# Designing a nanobody against an Arm DNA-binding domain

The target is an Arm DNA-binding domain-containing protein from Cyanophyceae.

Target sequence: MSNSQRLPKGSVSIEGFQGWLRLRLPRQLYGGKQKYLTLGMADTLENRKAAELKARQIELDIISDNFDATLELIRANL

Starting nanobody, numbered sequentially along the chain: EVQLVESGGGLVQAGGSLRLSCVASGITPDMKTAAWYRQPPGNERDWVATIVMDLTRYADSVKGRFTVSRDNAKNTLYLQMNSLEPEDTATYYCWDYLRNIWGQGTLVTVSS

The predicted pose of the binder on its target:
């Protein structure tokens, strides 16, 4: 049985990069370009749980018409 | 392909309660990332509540009175509205964010 689950367009996903976690932000927020938000966390199971919460909070902001595409507020609270 | 249908609106006295439903139909309906908006008569559409997975957020004007929830088995998004006020009078819409699909709306009228 294959798991073909994929994240839909517009979602925020978690990615490990060079041993650290970052979020992939939806391309549609940036004119089709991929934007990342570095979280400053090592890629561990515990830190992925925290990153998941942050990703869902960003999705809440996007959907609640409260998203700052400059990321200034989000970075200030990391 | 995917369609959203709101229901449960109607006329209610101030202080009363209503529960709105938004049923998703079509291929792979999954309302994990969705919102309620409302449009008061003669005004623009305003955000009411959002649900992302198990996380919820509410507009300040409805906090403590409205609760958004989801029943995955029925592919239905709910908005429980308590302690209704005349200012809550509006057409209420559900929005599937990831698919960018809106329902047709259900009218809620709150009388004094």
């Amino acid at each position: 049985m294959s798991n073909s689950q994929r994240l839909p367009k517009g979602s925020v996903s978690i990615e490990g990069f060079q041993g650290w976690l970052r979020l992939r932000l939806p391309r549609q927020l940036y004119g089709g370009k991929q934007k990342y938000l570095t979280l400053g966390m090592a890629d561990t199971l515990e830190n992925r749980k925290a990153a998941e919460l942050k990703a869902r909070q960003i999705e809440l902001d996007i959907i609640s018409d409260n998203f700052d595409a400059t990321l200034e507020l989000i970075r200030a609270n990391l | 392909e995917v369609q959203l249908v709101e229901s449960g609106g109607g006329l209610v006295q101030a202080g009363g309660s209503l529960r709105l439903s938004c049923v998703a139909s079509g291929i792979t309906p999954d309302m994990k990332t969705a919102a309620w908006y409302r449009q008061p008569p003669g005004n623009e559409r305003d955000w009411v509540a959002t649900i992302v997975m198990d996380l919820t957020r509410y507009a300040d004007s409805v906090k403590g009175r409205f609760t958004v929830s989801r029943d995955n088995a029925k592919n239905t998004l709910y908005l429980q509205m308590n302690s209704l006020e005349p200012e809550d009078t509006a057409t209420y819409y559900c929005w599937d964010y990831l698919r960018n699909i809106w329902g047709q709306g259900t009218l809620v009228t709150v009388s004094s």

All structures and binding outcomes here are computational estimates, and none has been measured.

## The binder's CDR loops

Would the L98Y variant bind less well than the starting design?

Prediction: No, about as well. Neither leucine nor tyrosine at this CDR3 position gives a reliable pose, so there are no contacts to compare. The starting design remains the current lead.

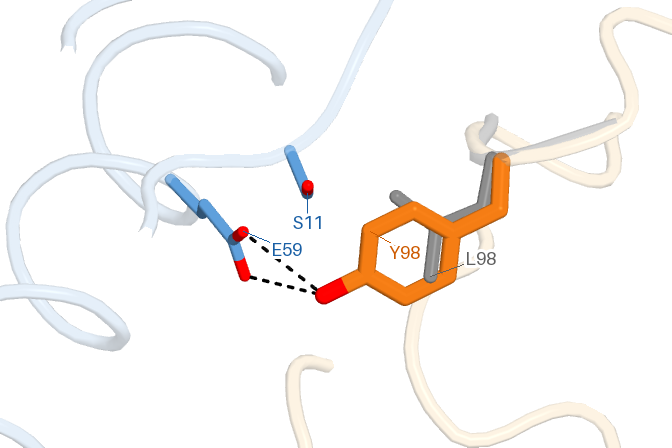
L98Y near target Ser11 and Glu59, with the old side chain gray, the new one orange and target residues blue. Only one of the repeated predictions is pictured each time, with dashes for its possible hydrogen bonds; the text goes by what most predictions agree on, which may be fewer bonds.

Do K32F, V52P, L55N and Y97L together strengthen binding?

Prediction: No, binding gets weaker. The changes span all three CDRs, and without a dependable pose none can be singled out.

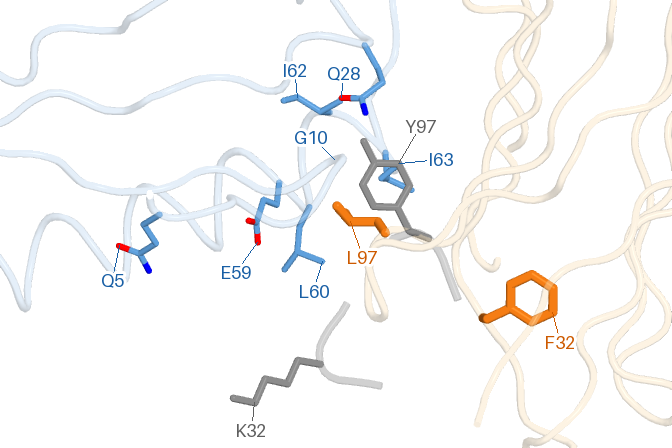
Y97L and K32F, with target Gly10, Glu59, Ile62 and Ile63.

Which way does Y97L alone shift affinity?

Prediction: Downward. Placement is still uncertain, but the result suggests that the binder's Tyr97 offers something leucine cannot.

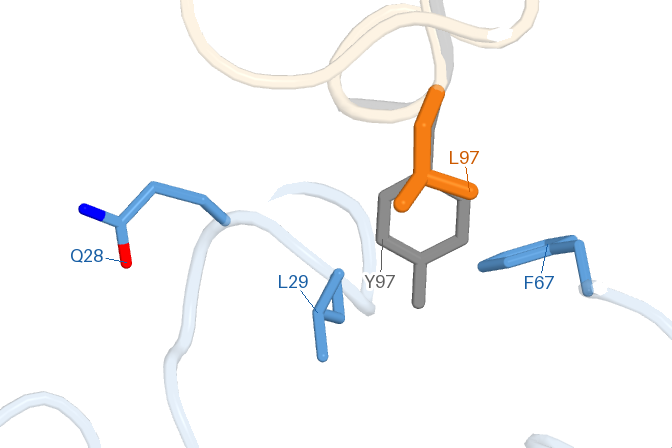
Y97L, with target Gln28, Leu29 and Phe67.

Do T33S, A34M and Y97M favour or disfavour binding?

Prediction: They disfavour it. Tyr97 is again replaced, this time alongside two CDR1 residues, and no trustworthy contacts explain the drop.

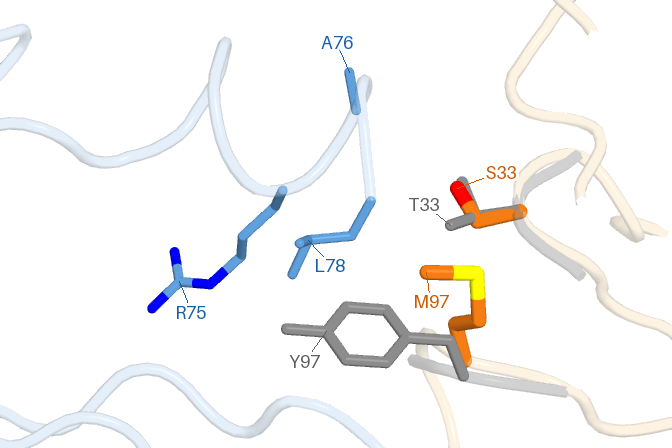
Y97M and T33S, with target Arg75, Ala76 and Leu78.

## CDR2 and the target's helix

Does R57K undermine the current lead?

Prediction: No, it keeps pace. The swap preserves a positive charge in CDR2 and leaves the pose unresolved. It is not kept.

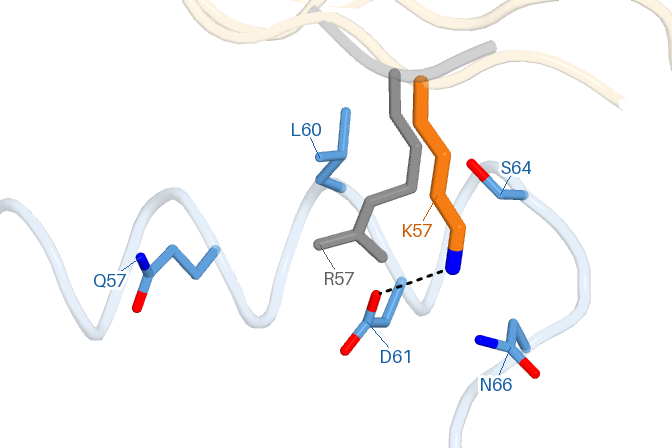
R57K, with target Leu60, Asp61 and Ser64.

Would the T50A variant bind less well than the current lead?

Prediction: No, it would bind better. A credible pose now appears, with the binder's Ala50 resting against Ile63 on a target helix. Removing threonine's polar hydroxyl may suit this hydrophobic spot. T50A is carried forward.

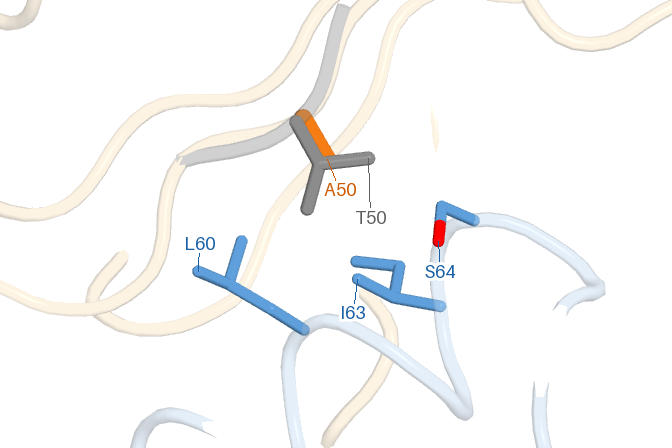
T50A, with target Leu60, Ile63 and Ser64.

## Where the target's loop meets its helix

Does Y97M strengthen binding?

Prediction: No, binding gets much weaker. In the current lead, Tyr97 hydrogen-bonds to the backbone of target Gly10 and lies against Gly10, Ile62 and Ile63, linking a loop to the helix. Methionine has no hydroxyl to make that bond, which may be why the pose is lost.

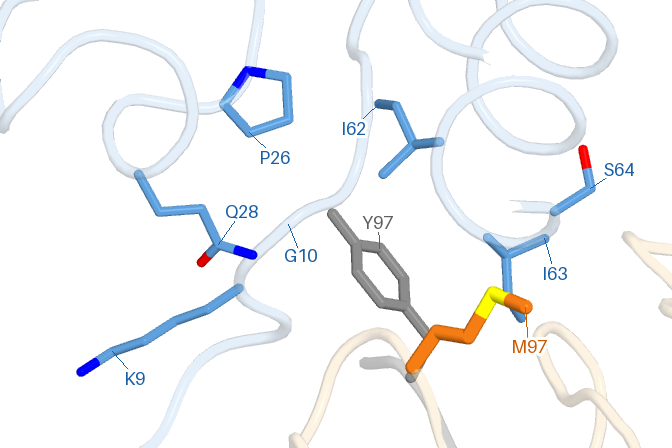
Y97M, with target Gly10, Ile62 and Ile63.

Which way do A34P, L55F, R57S and Y97N shift affinity?

Prediction: Sharply downward, with no reliable pose left. The binder's Ala34 only grazes Ile63, but its Leu55 covers target Leu53, Arg56 and Leu60, and its Arg57 forms a salt bridge with target Asp61. Serine cannot supply that charge, and asparagine lacks Tyr97's reach. Any of these changes could contribute.

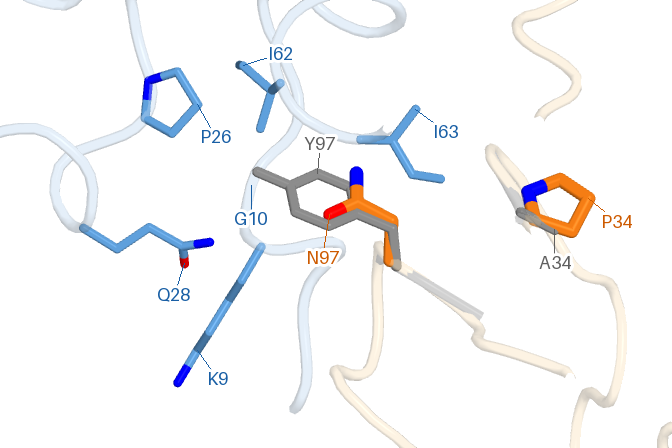
Y97N and A34P, with target Gly10, Ile62 and Ile63.

Do A50I, Y97R and R99K favour or disfavour binding?

Prediction: They do neither. The binder's Ile50 extends alanine's contact with Ile63 to Leu60 and Ser64. Its Arg97 hydrogen-bonds to the backbone of target Lys9 and Gly10 and touches Pro8 and Ile63, so a long hydrogen-bond donor seems able to stand in for tyrosine. Position 99 makes no lasting contact either way.

Meanwhile, the binder's Thr33, Tyr37 and Trp95 lose their contacts with Ile63, perhaps cancelling any gain. The current lead stays.

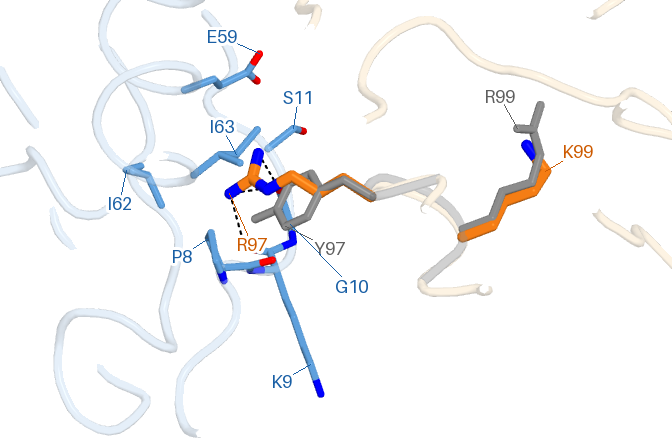
Y97R and R99K, with target Pro8, Lys9, Gly10 and Ile63.

Does Y97L undermine the current lead, now that it carries Ala50?

Prediction: Yes, severely. Leucine is hydrophobic enough for the target's isoleucines, but its side chain cannot hydrogen-bond to Gly10. The pose dissolves, suggesting that a greasy side chain alone is insufficient.

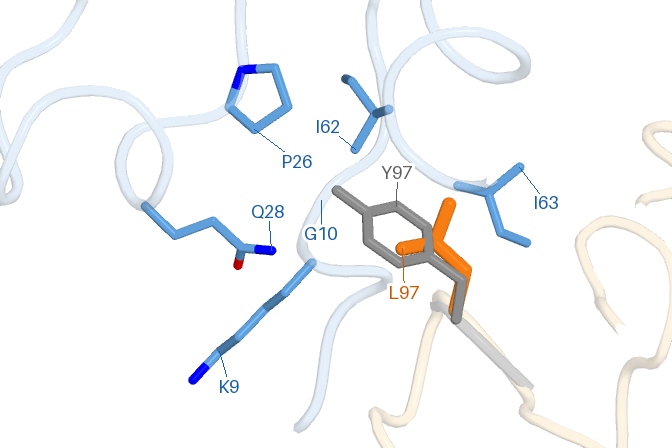
Y97L, with target Gly10, Ile62 and Ile63.

## The helix face and its neighbouring loop

Would the V52E variant bind less well than the current lead?

Prediction: Yes, less well. The binder's Val52 nestles among target Arg56, Glu59, Leu60 and Ile63, while glutamate yields no dependable pose. Its longer, charged side chain may fit this mixed patch poorly.

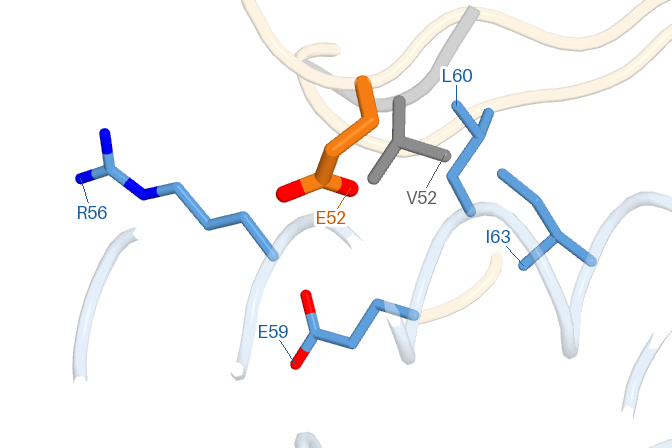
V52E, with target Arg56, Glu59, Leu60 and Ile63.

Do L55F, R57Y and Y97A strengthen binding?

Prediction: No, binding gets far weaker and the placement becomes uncertain. The binder's Leu55 grows bulkier, its Arg57 gives up the charge that pairs with Asp61, and alanine cannot span Tyr97's site. Their separate costs are unknown.

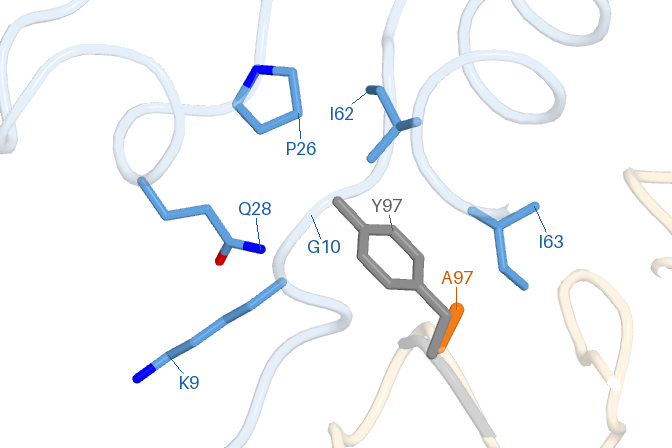
Y97A, with target Gly10, Ile62 and Ile63.

Which way do A50F, L55H and Y97L shift affinity?

Prediction: Steeply downward, without a credible pose. Phenylalanine might crowd target Ile63, and histidine is a more polar partner for the target's leucines. However, Y97L alone already causes a large predicted drop, so this says little about the other two.

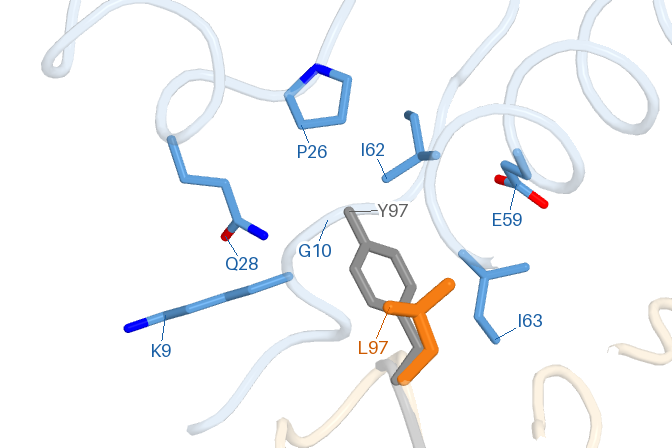
Y97L, with target Gly10, Glu59, Ile62 and Ile63.

Do T33I, A50T, Y97G and R99K favour or disfavour binding?

Prediction: They strongly disfavour it, and the pose is lost. The binder's Thr33, Ala50 and Tyr97 all touch Ile63 in the current lead, whereas Arg99 has no stable partner. Undoing T50A and removing the side chain at 97 are both plausible causes.

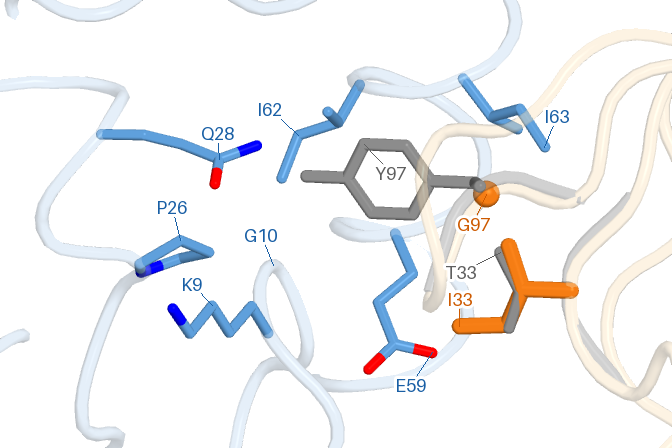
Y97G and T33I, with target Gly10, Glu59 and Ile63.

Do R57K, W95F and L98I undermine the current lead?

Prediction: Yes, heavily. These conservative swaps alter three binder contacts: Arg57 with Leu60 and Asp61, Trp95 with Ile63, and Leu98 with Ser11. No reliable pose survives, suggesting that shape matters as well as chemical class at one or more of these sites.

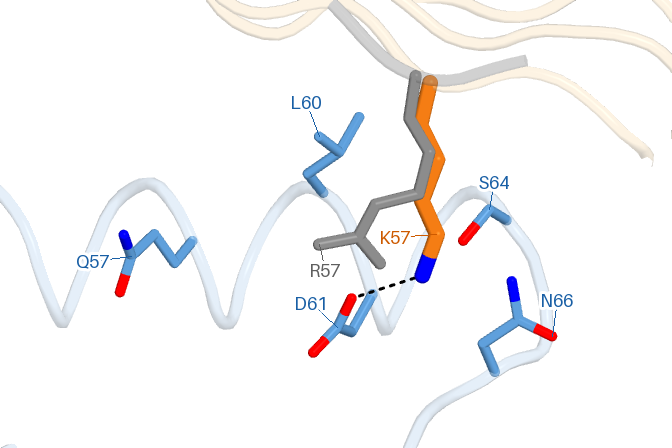
R57K, with target Leu60, Asp61 and Ser64.

## CDR3 and the loop around Lys9

Would the N100D variant bind less well than the current lead?

Prediction: No, it would bind better. The binder's Asn100 has no consistent contact, while Asp100 lies against target Lys9 and forms a salt bridge with it. Adding a complementary charge with almost no change in size probably explains the gain. N100D is kept.

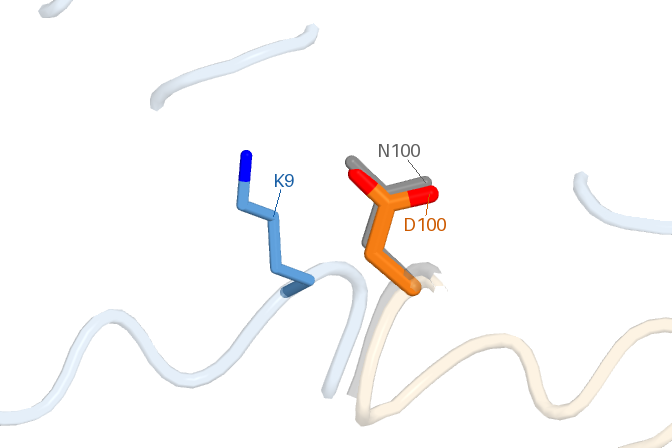
N100D, with target Lys9.

Does Y97L strengthen binding with Asp100 in place?

Prediction: No, binding gets much weaker. Tyr97 here touches target Lys9 as well as Gly10, Ile62 and Ile63, and still bonds to the Gly10 backbone. Leucine again leaves the pose unresolved, so the added charge apparently cannot compensate.

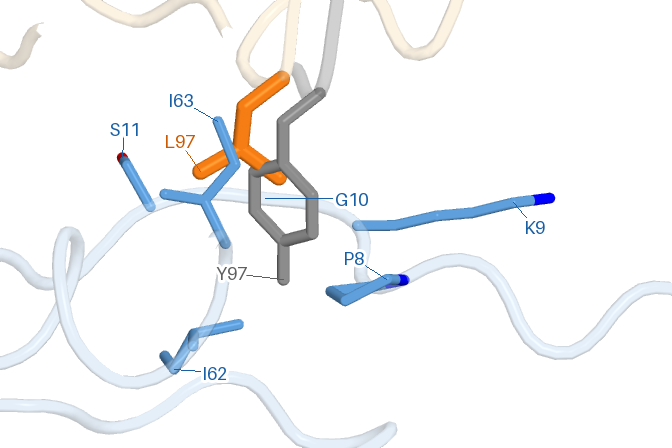
Y97L, with target Lys9, Gly10, Ile62 and Ile63.

## Around the target's Arg56 and Glu59

Which way do P29G, K32P, M53Y and L98Y shift affinity?

Prediction: Upward. The binder's Tyr53 keeps methionine's contact with Arg56 and adds a hydrogen bond to it. Where its Leu98 touches Gly10 and Ser11, Tyr98 reaches Pro8, Ser11 and Glu59, hydrogen-bonding to the glutamate. Its Thr33 also gains a bond to Glu59, though Tyr97 and Asp100 stop packing against Lys9.

Binder positions 29 and 32 have no steady contacts before or after. The tyrosines offer a plausible explanation, but L98Y alone was neutral in the starting design, and no change is isolated here. All four are carried forward.

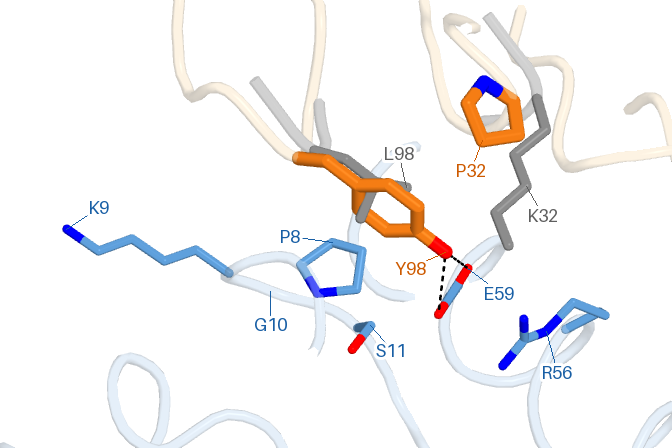
L98Y and K32P, with target Pro8, Ser11, Arg56 and Glu59.

Do T33A, A34M and V52D favour or disfavour binding?

Prediction: They favour it. Replacing valine, the binder's Asp52 forms a salt bridge with Arg56 and still touches Glu59 and Leu60, although it leaves Ile63 and sits near Glu59's like charge. Ala33 gives up threonine's hydrogen bond and only brushes Glu59 and Ile63. Met34 loses alanine's faint contact, and binder Arg57 loses a hydrogen bond to Ser64.

The salt bridge may outweigh these losses. Aspartate's shorter reach could explain the contrast with V52E, but the surrounding binder residues also differ, so the credit is uncertain. All three changes are kept.

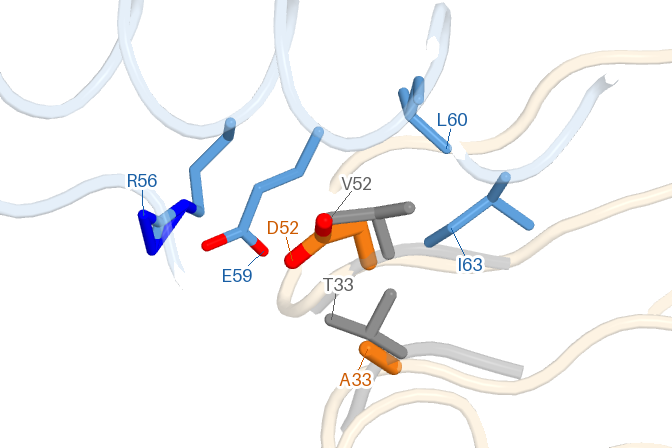
V52D and T33A, with target Arg56, Glu59, Leu60 and Ile63.

## What this target wants

The best design carries P29G, K32P, T33A, A34M, T50A, V52D, M53Y, L98Y and N100D. It is predicted to bind far better than the start, with moderate confidence in its interface.

Final sequence: EVQLVESGGGLVQAGGSLRLSCVASGITGDMPAMAWYRQPPGNERDWVAAIDYDLTRYADSVKGRFTVSRDNAKNTLYLQMNSLEPEDTATYYCWDYYRDIWGQGTLVTVSS

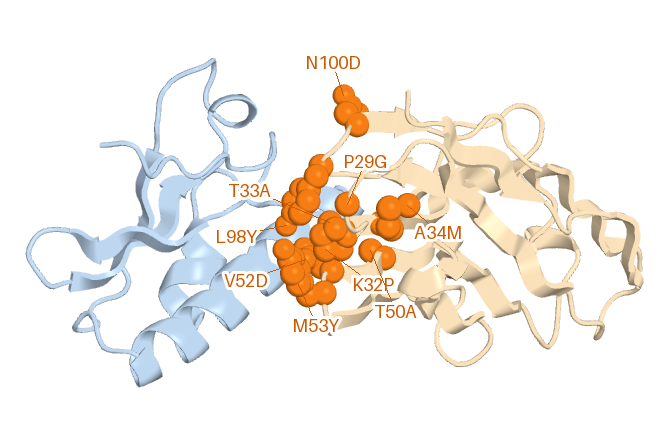
The whole final complex, with the target pale blue, the binder pale orange and side chains that differ from the start as orange spheres.

The predictions favour a binder that holds both the target's helix around Leu60 and Ile63 and its loop from Pro8 to Ser11. Binder position 97 links the two and appears to need a long side chain that can hydrogen-bond to the Gly10 backbone. Tyrosine does this, and arginine holds level in one combination. Tyr98 makes a second link, from the loop to Glu59.

Along the helix, the models favour hydrophobic cover from binder Leu55 and Trp95, with framework Trp47 against Ser64 and Tyr37 bonding to the Ile63 backbone. Position 50 seems to prefer a nonpolar residue such as alanine. The target's charges are met by binder Arg57 at Asp61, and by Asp52 and Tyr53 at Arg56. Asp100 also improves predicted binding when introduced opposite Lys9, though that pairing is not among the final model's main contacts.

The predictions argue against leucine, methionine or short residues at binder position 97, threonine at 50, glutamate at 52, and swapping several contact residues at once on chemical similarity alone.